# Substitutions in a nanobody against a bacterial polymerase nucleotidyl transferase domain-containing protein

Target sequence: MTDQQTNDILIELKNKILQKYKLTEMRLFGSRARGDSGRHSDIDIFVRISDVNRATEEAVFDLAYETELAYNCLIDIFVFDDKALGGIHFWTPVYQNILREGLVI

Starting nanobody, numbered sequentially along the chain: EVQLVESGGGLVQPGGSLTLSCAASGFTSSLRVVAWYRQAPGKKRELVAGIFGRSLIDYMDSVKGRFTISRDNAKNSVYLQMNSLRAEDTAVYYCAASTSTGFGPDYWGQGTLVTVSS

Backbone model:
Amino acid sequence: MTDQQTNDILIELKNKILQKYKLTEMRLFGSRARGDSGRHSDIDIFVRISDVNRATEEAVFDLAYETELAYNCLIDIFVFDDKALGGIHFWTPVYQNILREGLVI
Amino acid sequence: EVQLVESGGGLVQPGGSLTLSCAASGFTSSLRVVAWYRQAPGKKRELVAGIFGRSLIDYMDSVKGRFTISRDNAKNSVYLQMNSLRAEDTAVYYCAASTSTGFGPDYWGQGTLVTVSS
């Protein structure tokens, strides 16, 4: 179950990403998506963005960091390109976790 | 530049234990993923265990409950505790790391051989 504070954070971060990039999917996963998080649990976020390169990924990481500072929270953000999903066998456990538990935002 | 050096491999009997260590040097604060891979003779390299982001840990199915990955950020080290070893765990084990979540590993160690045999 997702609480109101988590929802506010996700909406703000989603809007910041959408201003600059073609965000095609955003999901909350992990303990906050399951509804078994504590107050200080990480916010686990998957984003899929079209035409990602390393600079794009770094910029999205920077946006997540700004959000951490603004809300005094911990964010783990995973950035995937549509093309990277075709080769995600290196990170298959992460993708399987997202599919199992993730809530579309 | 990040460098990864594995140690702790060796010969061990079935049912035994080993701890693999991976010492990282360089600017390690940017590493988003640290992981252990292994490659058995005639097989493709496969992900064994990984720490993704700050706290997401997962394992390949065949090692769940037997292997434990951990990280000591103060020592810039990654560990793989391997218990209840089996002959099929025989492989060269590689430490791997990435500054990225969307791309494959940026850095690989040289590998350390684990042999599980009577």

Every structure and outcome described here comes from computational prediction, and none has been measured.

Trial 1. Should Arg32Ile be adopted in CDR1, the target is predicted to be held more weakly. The binder's arginine lies against target Phe61, whereas isoleucine finds no lasting partner, probably because it is too short to reach the ring. The starting design remains the running best.

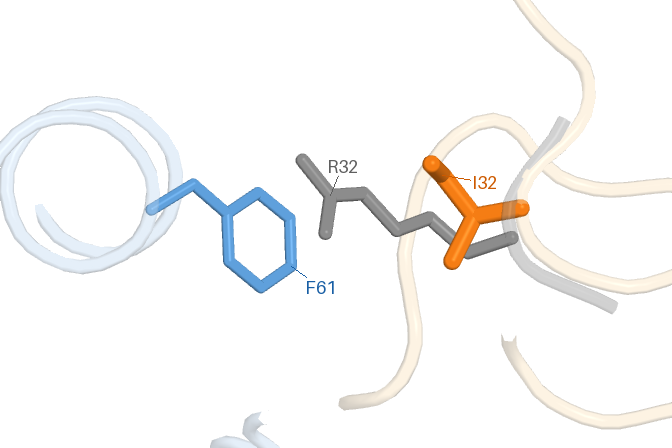
Arg32Ile beside target Phe61, with the old side chain gray, the new one orange and the target's residues blue. Dashes in these pictures mark polar contacts in a single prediction; the description keeps to bonds found in a majority of the models.

Trial 2. Predicted affinity for the variant with Arg32Gln, Phe52Leu and Gly53Ile goes down sharply. In CDR2, Phe52 rests on target Phe78, Trp91 and Val94, while Gly53 grazes target Asp76 and Phe78. There may be no room for a side chain at 53, but the variant cannot be placed reliably, and no single substitution can be blamed.

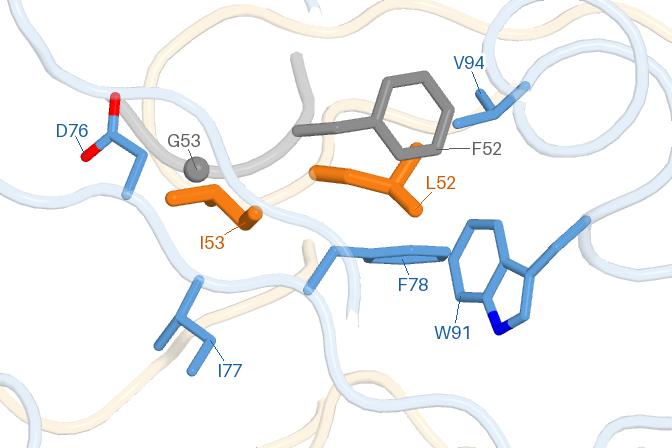
Phe52Leu and Gly53Ile with target Asp76, Phe78, Trp91 and Val94.

Trial 3. Combining Ser98Ala, Phe103His and Gly104Glu in CDR3 is predicted to be a large setback. Ser98 and Gly104 only brush the target, but Phe103 sits against its Val52, Asn53, Arg54 and Glu57. A more polar ring and a new charge could each disturb this patch, although the resulting complex is too uncertain to tell.

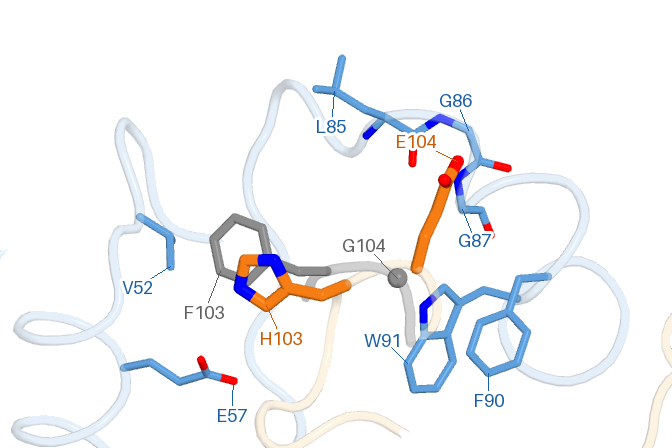
Phe103His and Gly104Glu with target Val52, Glu57, Phe90 and Trp91.

Trial 4. Phe103Val in the binder weakens modelled binding. Valine keeps neither the ring's packing nor the backbone hydrogen bond to target Trp91. Being hydrophobic is apparently not enough here, and the side chain also needs size and reach.

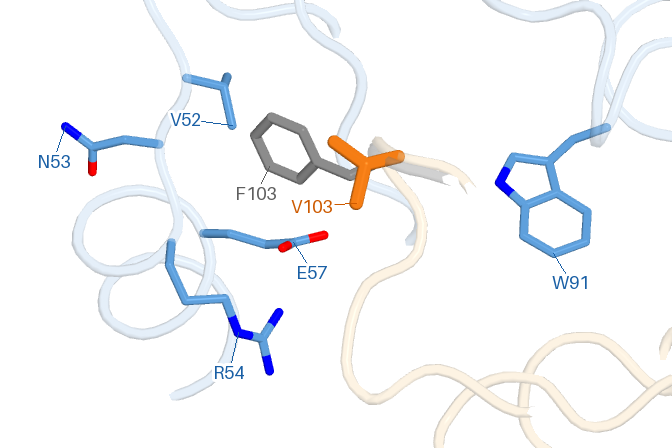
Phe103Val with target Val52, Asn53, Arg54, Glu57 and Trp91.

Trial 5. My reading of the prediction is that Phe103Asp weakens binding. No dependable arrangement emerges for this variant. I infer that aspartate gives up the ring's packing surface and brings a negative charge toward target Glu57, so Phe103 stays.

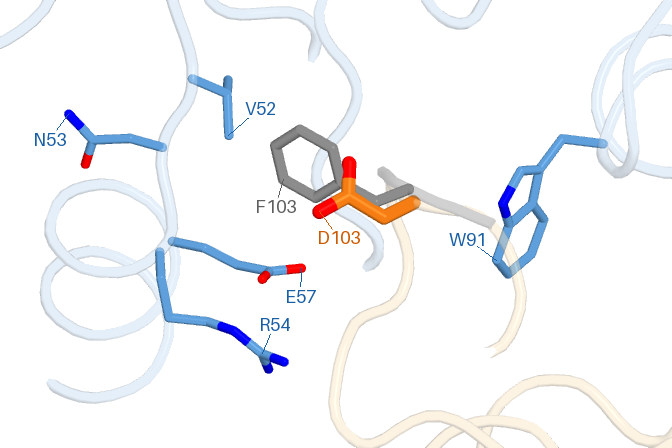
Phe103Asp with target Val52, Asn53, Arg54, Glu57 and Trp91.

Trial 6. After Arg32Lys, the binder is expected to bind about as before. Lysine lies against target Phe61 as arginine does. Taken with the isoleucine result, this suggests that a long, flexible, positively charged side chain suits the ring. The running best keeps arginine.

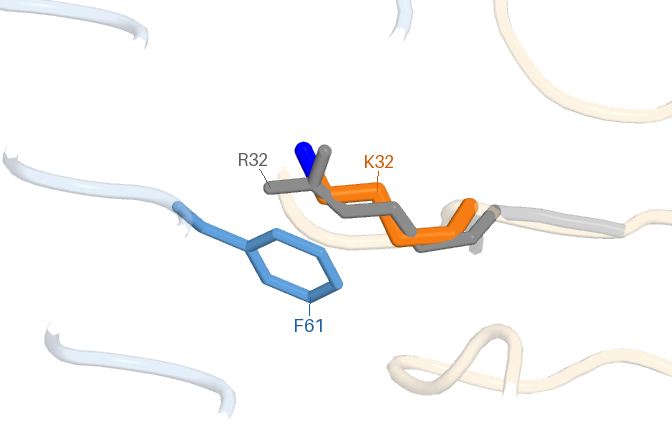
Arg32Lys beside target Phe61.

Trial 7. With Ser55Glu, the target is predicted to be held about equally tightly. Serine's hydrogen bond to target Asp42 gives way to a carboxylate close to the like charges of Asp42 and Asp44. Meanwhile binder Arg54 gains a salt bridge to Asp42, which may offset the repulsion. The substitution is not kept.

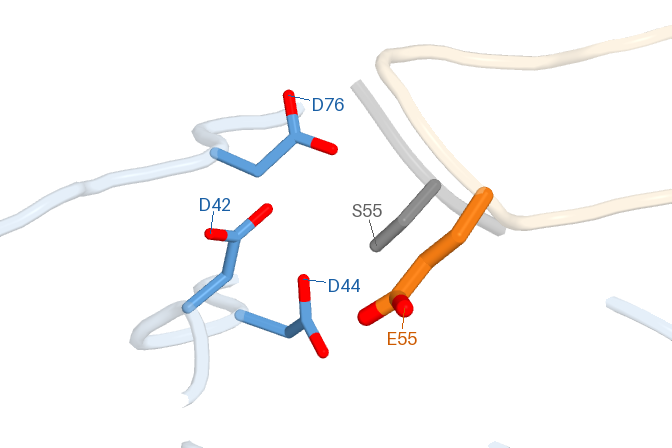
Ser55Glu with target Asp42, Asp44 and Asp76.

Trial 8. Predicted affinity for the Ser98Thr variant stays about the same. Serine only grazes target Trp91, while threonine packs against target Phe90, and binder Arg54 picks up target Asp42. However, binder Leu56 leaves target Phe78, and Gly102 loses its backbone hydrogen bond with target Val79. Gains and losses seem to cancel, and Ser98 stays.

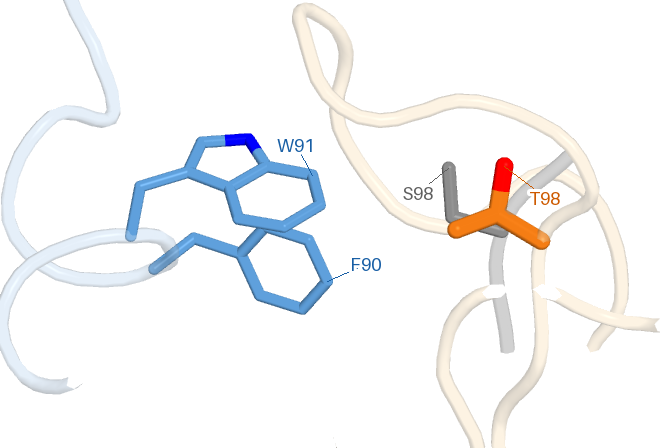
Ser98Thr with target Phe90 and Trp91.

Trial 9. Phe52Trp is a wash in the prediction. Tryptophan meets the same target residues as phenylalanine: Phe78, Trp91 and Val94. This hydrophobic patch accommodates the larger ring without apparent benefit, so the running best is unchanged.

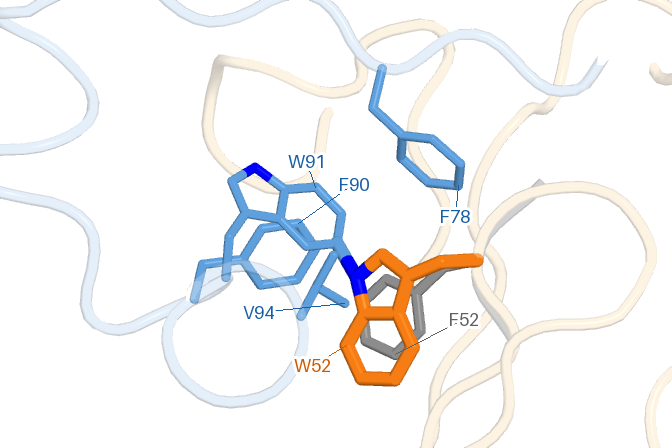
Phe52Trp with target Phe78, Phe90, Trp91 and Val94.

Trial 10. Asp58Leu in the binder's CDR2 leaves computed binding much as it is. Aspartate touches target Pro93, whereas leucine shifts to target Val94 and Asn97. Binder Leu56 loses its own contact with Val94, so packing appears merely to be redistributed. The starting design is still the running best.

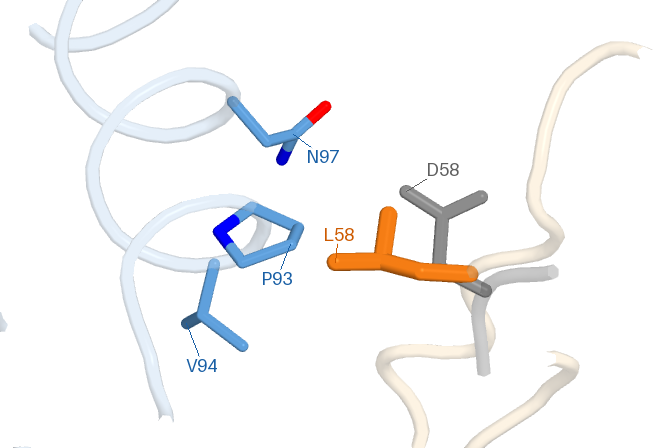
Asp58Leu with target Pro93, Val94 and Asn97.

Trial 11. I expect from the modelling that Val33Trp, Asp58Gln and Gly102Ile together strengthen binding. Gly102 offers backbone hydrogen bonds to target Glu57 and Val79, and isoleucine trades these for nonpolar packing against target Val52, Phe80 and Ala84. Gln58 still touches target Pro93, and Trp33 only skims target Trp91, where valine packs. Elsewhere, binder Arg54 gains target Asp42 and Phe103 loses target Glu57. Ile102 looks the likeliest contributor, though this trial cannot separate the three. All enter the running best.

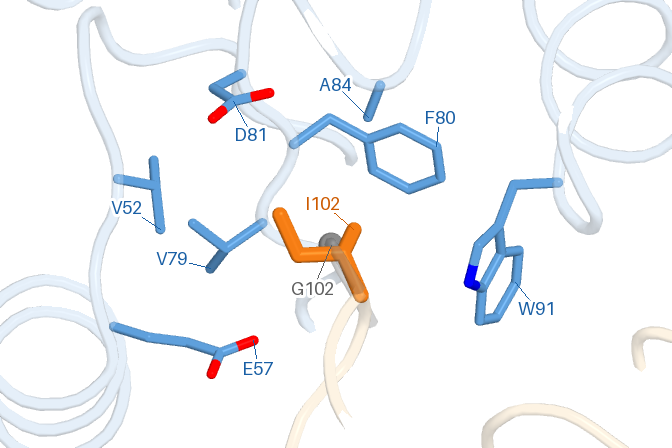
Gly102Ile with target Val52, Glu57, Val79, Phe80 and Ala84.

Trial 12. After Thr101Ile, the binder is predicted to bind more tightly. Threonine's hydroxyl bonds to target Glu57 and the Val79 backbone. Isoleucine gives these up, but keeps a backbone bond to Glu57 and adds target Phe61 to its contacts with Phe78, Phe80 and Trp91. Binder Ile102 also gains a backbone bond to Glu57, while Phe52 leaves Phe78. Such aromatic surroundings plausibly favor hydrocarbon over a hydroxyl, and Ile101 is carried forward.

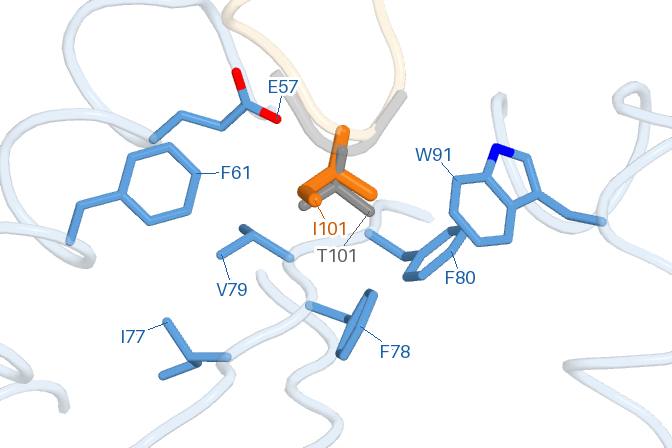
Thr101Ile with target Glu57, Phe61, Phe78, Phe80 and Trp91.

Trial 13. Should the reversion Ile102Gly be adopted, the modelled grip on the target weakens. The backbone hydrogen bond to target Glu57 survives, but the packing against target Val52, Phe80 and Ala84 disappears. This isolates one substitution from trial 11 and indicates that, in the present background, the isoleucine side chain itself contributes. It stays.

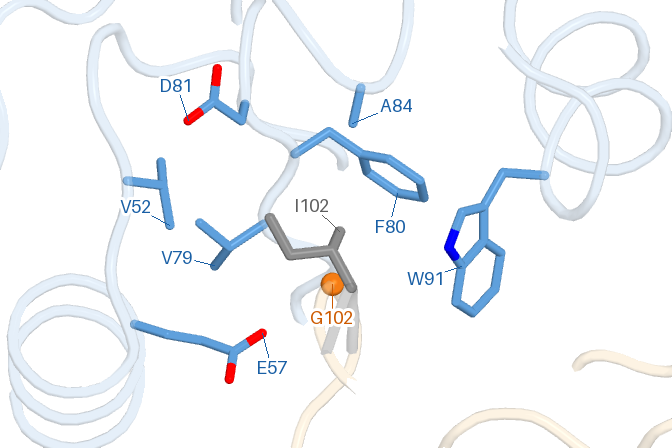
Ile102Gly with target Val52, Glu57, Phe80 and Ala84.

Trial 14. Predicted affinity for the Leu56Pro variant goes down. Leucine spans target Phe78 and Val94, while proline reaches only Phe78, and binder Arg54 loses its salt bridge to target Asp76. Proline's constrained backbone may suit CDR2 poorly. New contacts from binder Phe52 to target Phe78, and from Gln58 to the backbone of target Phe90, evidently do not compensate.

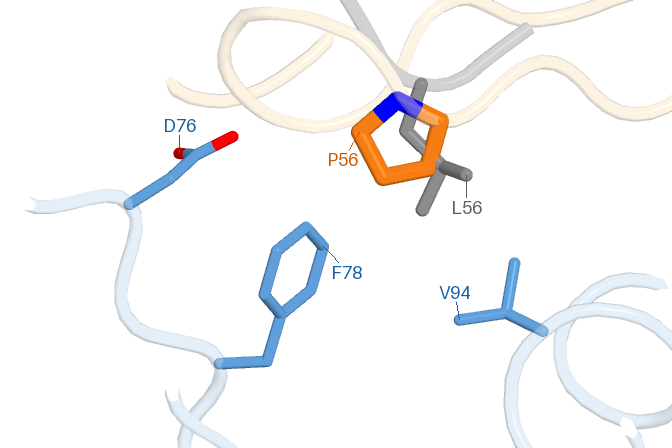
Leu56Pro with target Asp76, Phe78 and Val94.

Trial 15. Trp33Thr in the binder strengthens predicted binding. Neither residue holds a steady contact with the target in this background. The other changes are losses: binder Arg54 gives up target Leu74 and the Asp76 salt bridge, and Ile101 leaves target Phe80. The contacts therefore do not explain the gain. Thr33 joins the running best.

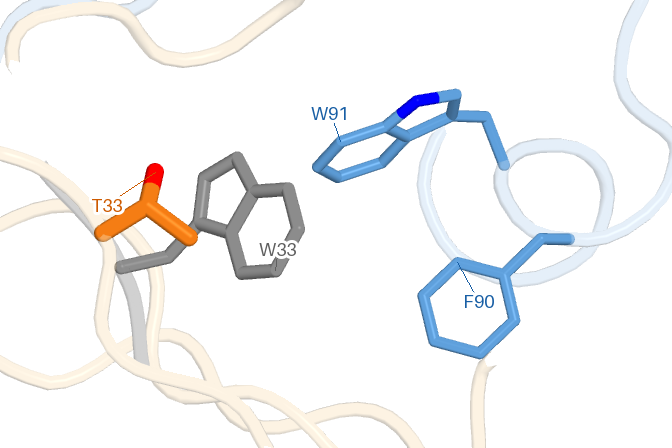
Trp33Thr with target Phe90 and Trp91.

Trial 16. My expectation from the modelling is that Arg54Lys, Ser100Asn and Ile101Arg together weaken binding greatly. Binder Arg54 pairs with target Glu68 and lies on Asp76, Ser100 hydrogen bonds to target Glu57, and Ile101 sits among aromatic rings. Burying a charge at 101 is an obvious suspect, but the variant has no trustworthy placement, and any of the three could contribute.

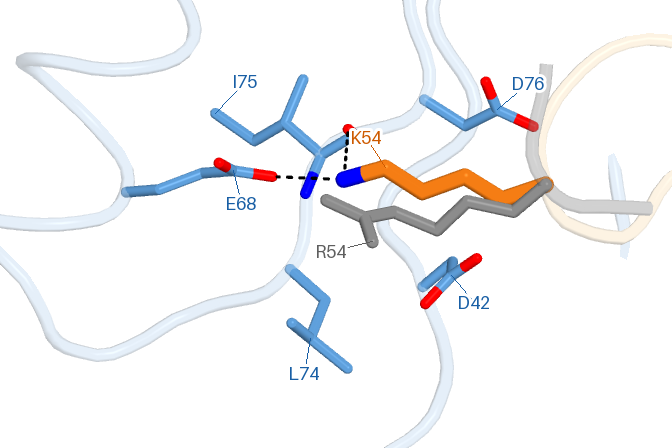
Arg54Lys with target Asp42, Glu68, Leu74, Ile75 and Asp76.

Trial 17. Ile101Leu is predicted to be a setback. Leucine keeps the backbone bond to target Glu57 and the packing against Phe61 and Phe78, but misses Trp91, while binder Ile102 regains target Val52. Since the two side chains are isomers, shape seems to matter here as well as hydrophobicity. Isoleucine is retained.

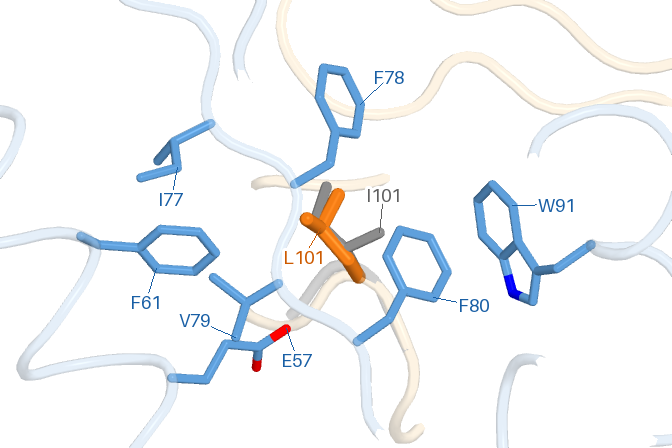
Ile101Leu with target Glu57, Phe61, Phe78 and Trp91.

Trial 18. After Phe52Leu, the binder is expected to bind much as before. Phenylalanine now rests on target Phe90 and Trp91, and leucine takes Phe78 and Trp91. Binder Gln58 gains a contact with Trp91 as Ile101 loses one, and binder Arg54 pairs with target Asp42. This tolerance points toward Gln32 or Ile53 as the trouble in trial 2, although the background differs. Phe52 stays.

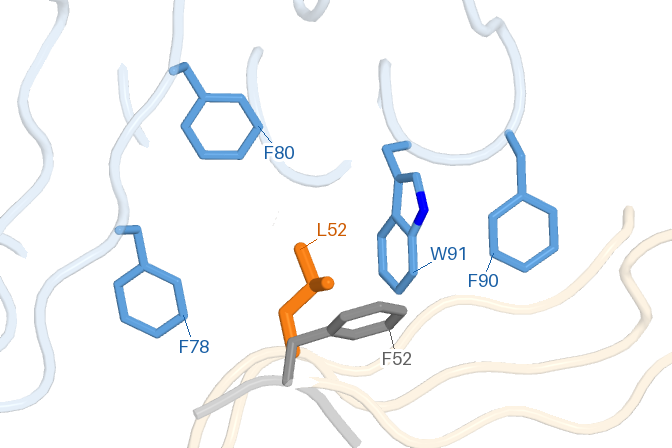
Phe52Leu with target Phe78, Phe80, Phe90 and Trp91.

The best design overall is the one from trial 15, carrying Val33Thr, Asp58Gln, Thr101Ile and Gly102Ile relative to the start. Its interface is modelled with confidence, and it is predicted to bind far better than the starting nanobody.

Final sequence: EVQLVESGGGLVQPGGSLTLSCAASGFTSSLRTVAWYRQAPGKKRELVAGIFGRSLIQYMDSVKGRFTISRDNAKNSVYLQMNSLRAEDTAVYYCAASTSIIFGPDYWGQGTLVTVSS

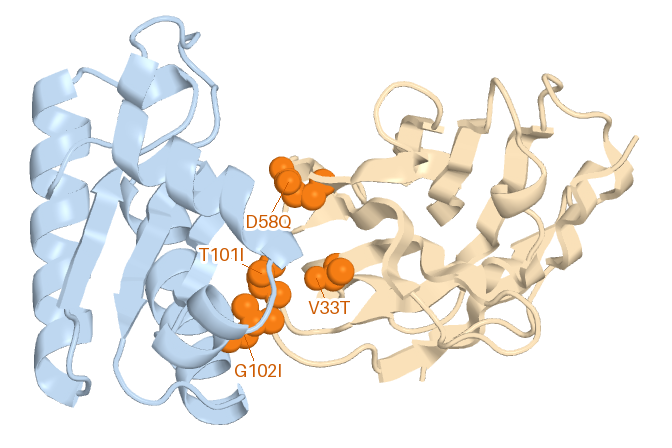
The final complex, with the target pale blue, the binder pale orange and the side chains that differ from the start as orange spheres.

The predictions favor a binder with a hydrophobic stretch in CDR3. That means isoleucine at 101 against target Phe61, Phe78 and Trp91, isoleucine at 102 against target Phe80 and Ala84, and phenylalanine at 103 against target Val52, Asn53 and Arg54. Polar contacts flank this core: binder Ser100 and the backbone at 101 bond to target Glu57, while binder Thr99 and Asp106 engage target Arg54.

Outside CDR3, they favor arginine or lysine at binder position 32, against target Phe61, and leucine at 56, across target Phe78 and Val94. Position 52 accepts phenylalanine, tryptophan or leucine. Binder Arg54 supplies a salt bridge to target Glu68, though it is never tested alone. Threonine is preferred to tryptophan at 33 for reasons that remain unclear, and the single substitutions at 55, 58 and 98 make little difference.

They disfavor isoleucine at 32, proline at 56, threonine or leucine at 101, glycine at 102, and valine or aspartate at 103. Bulk at 53 and charge at 101 or 104 also deserve caution, although each appears only alongside other substitutions.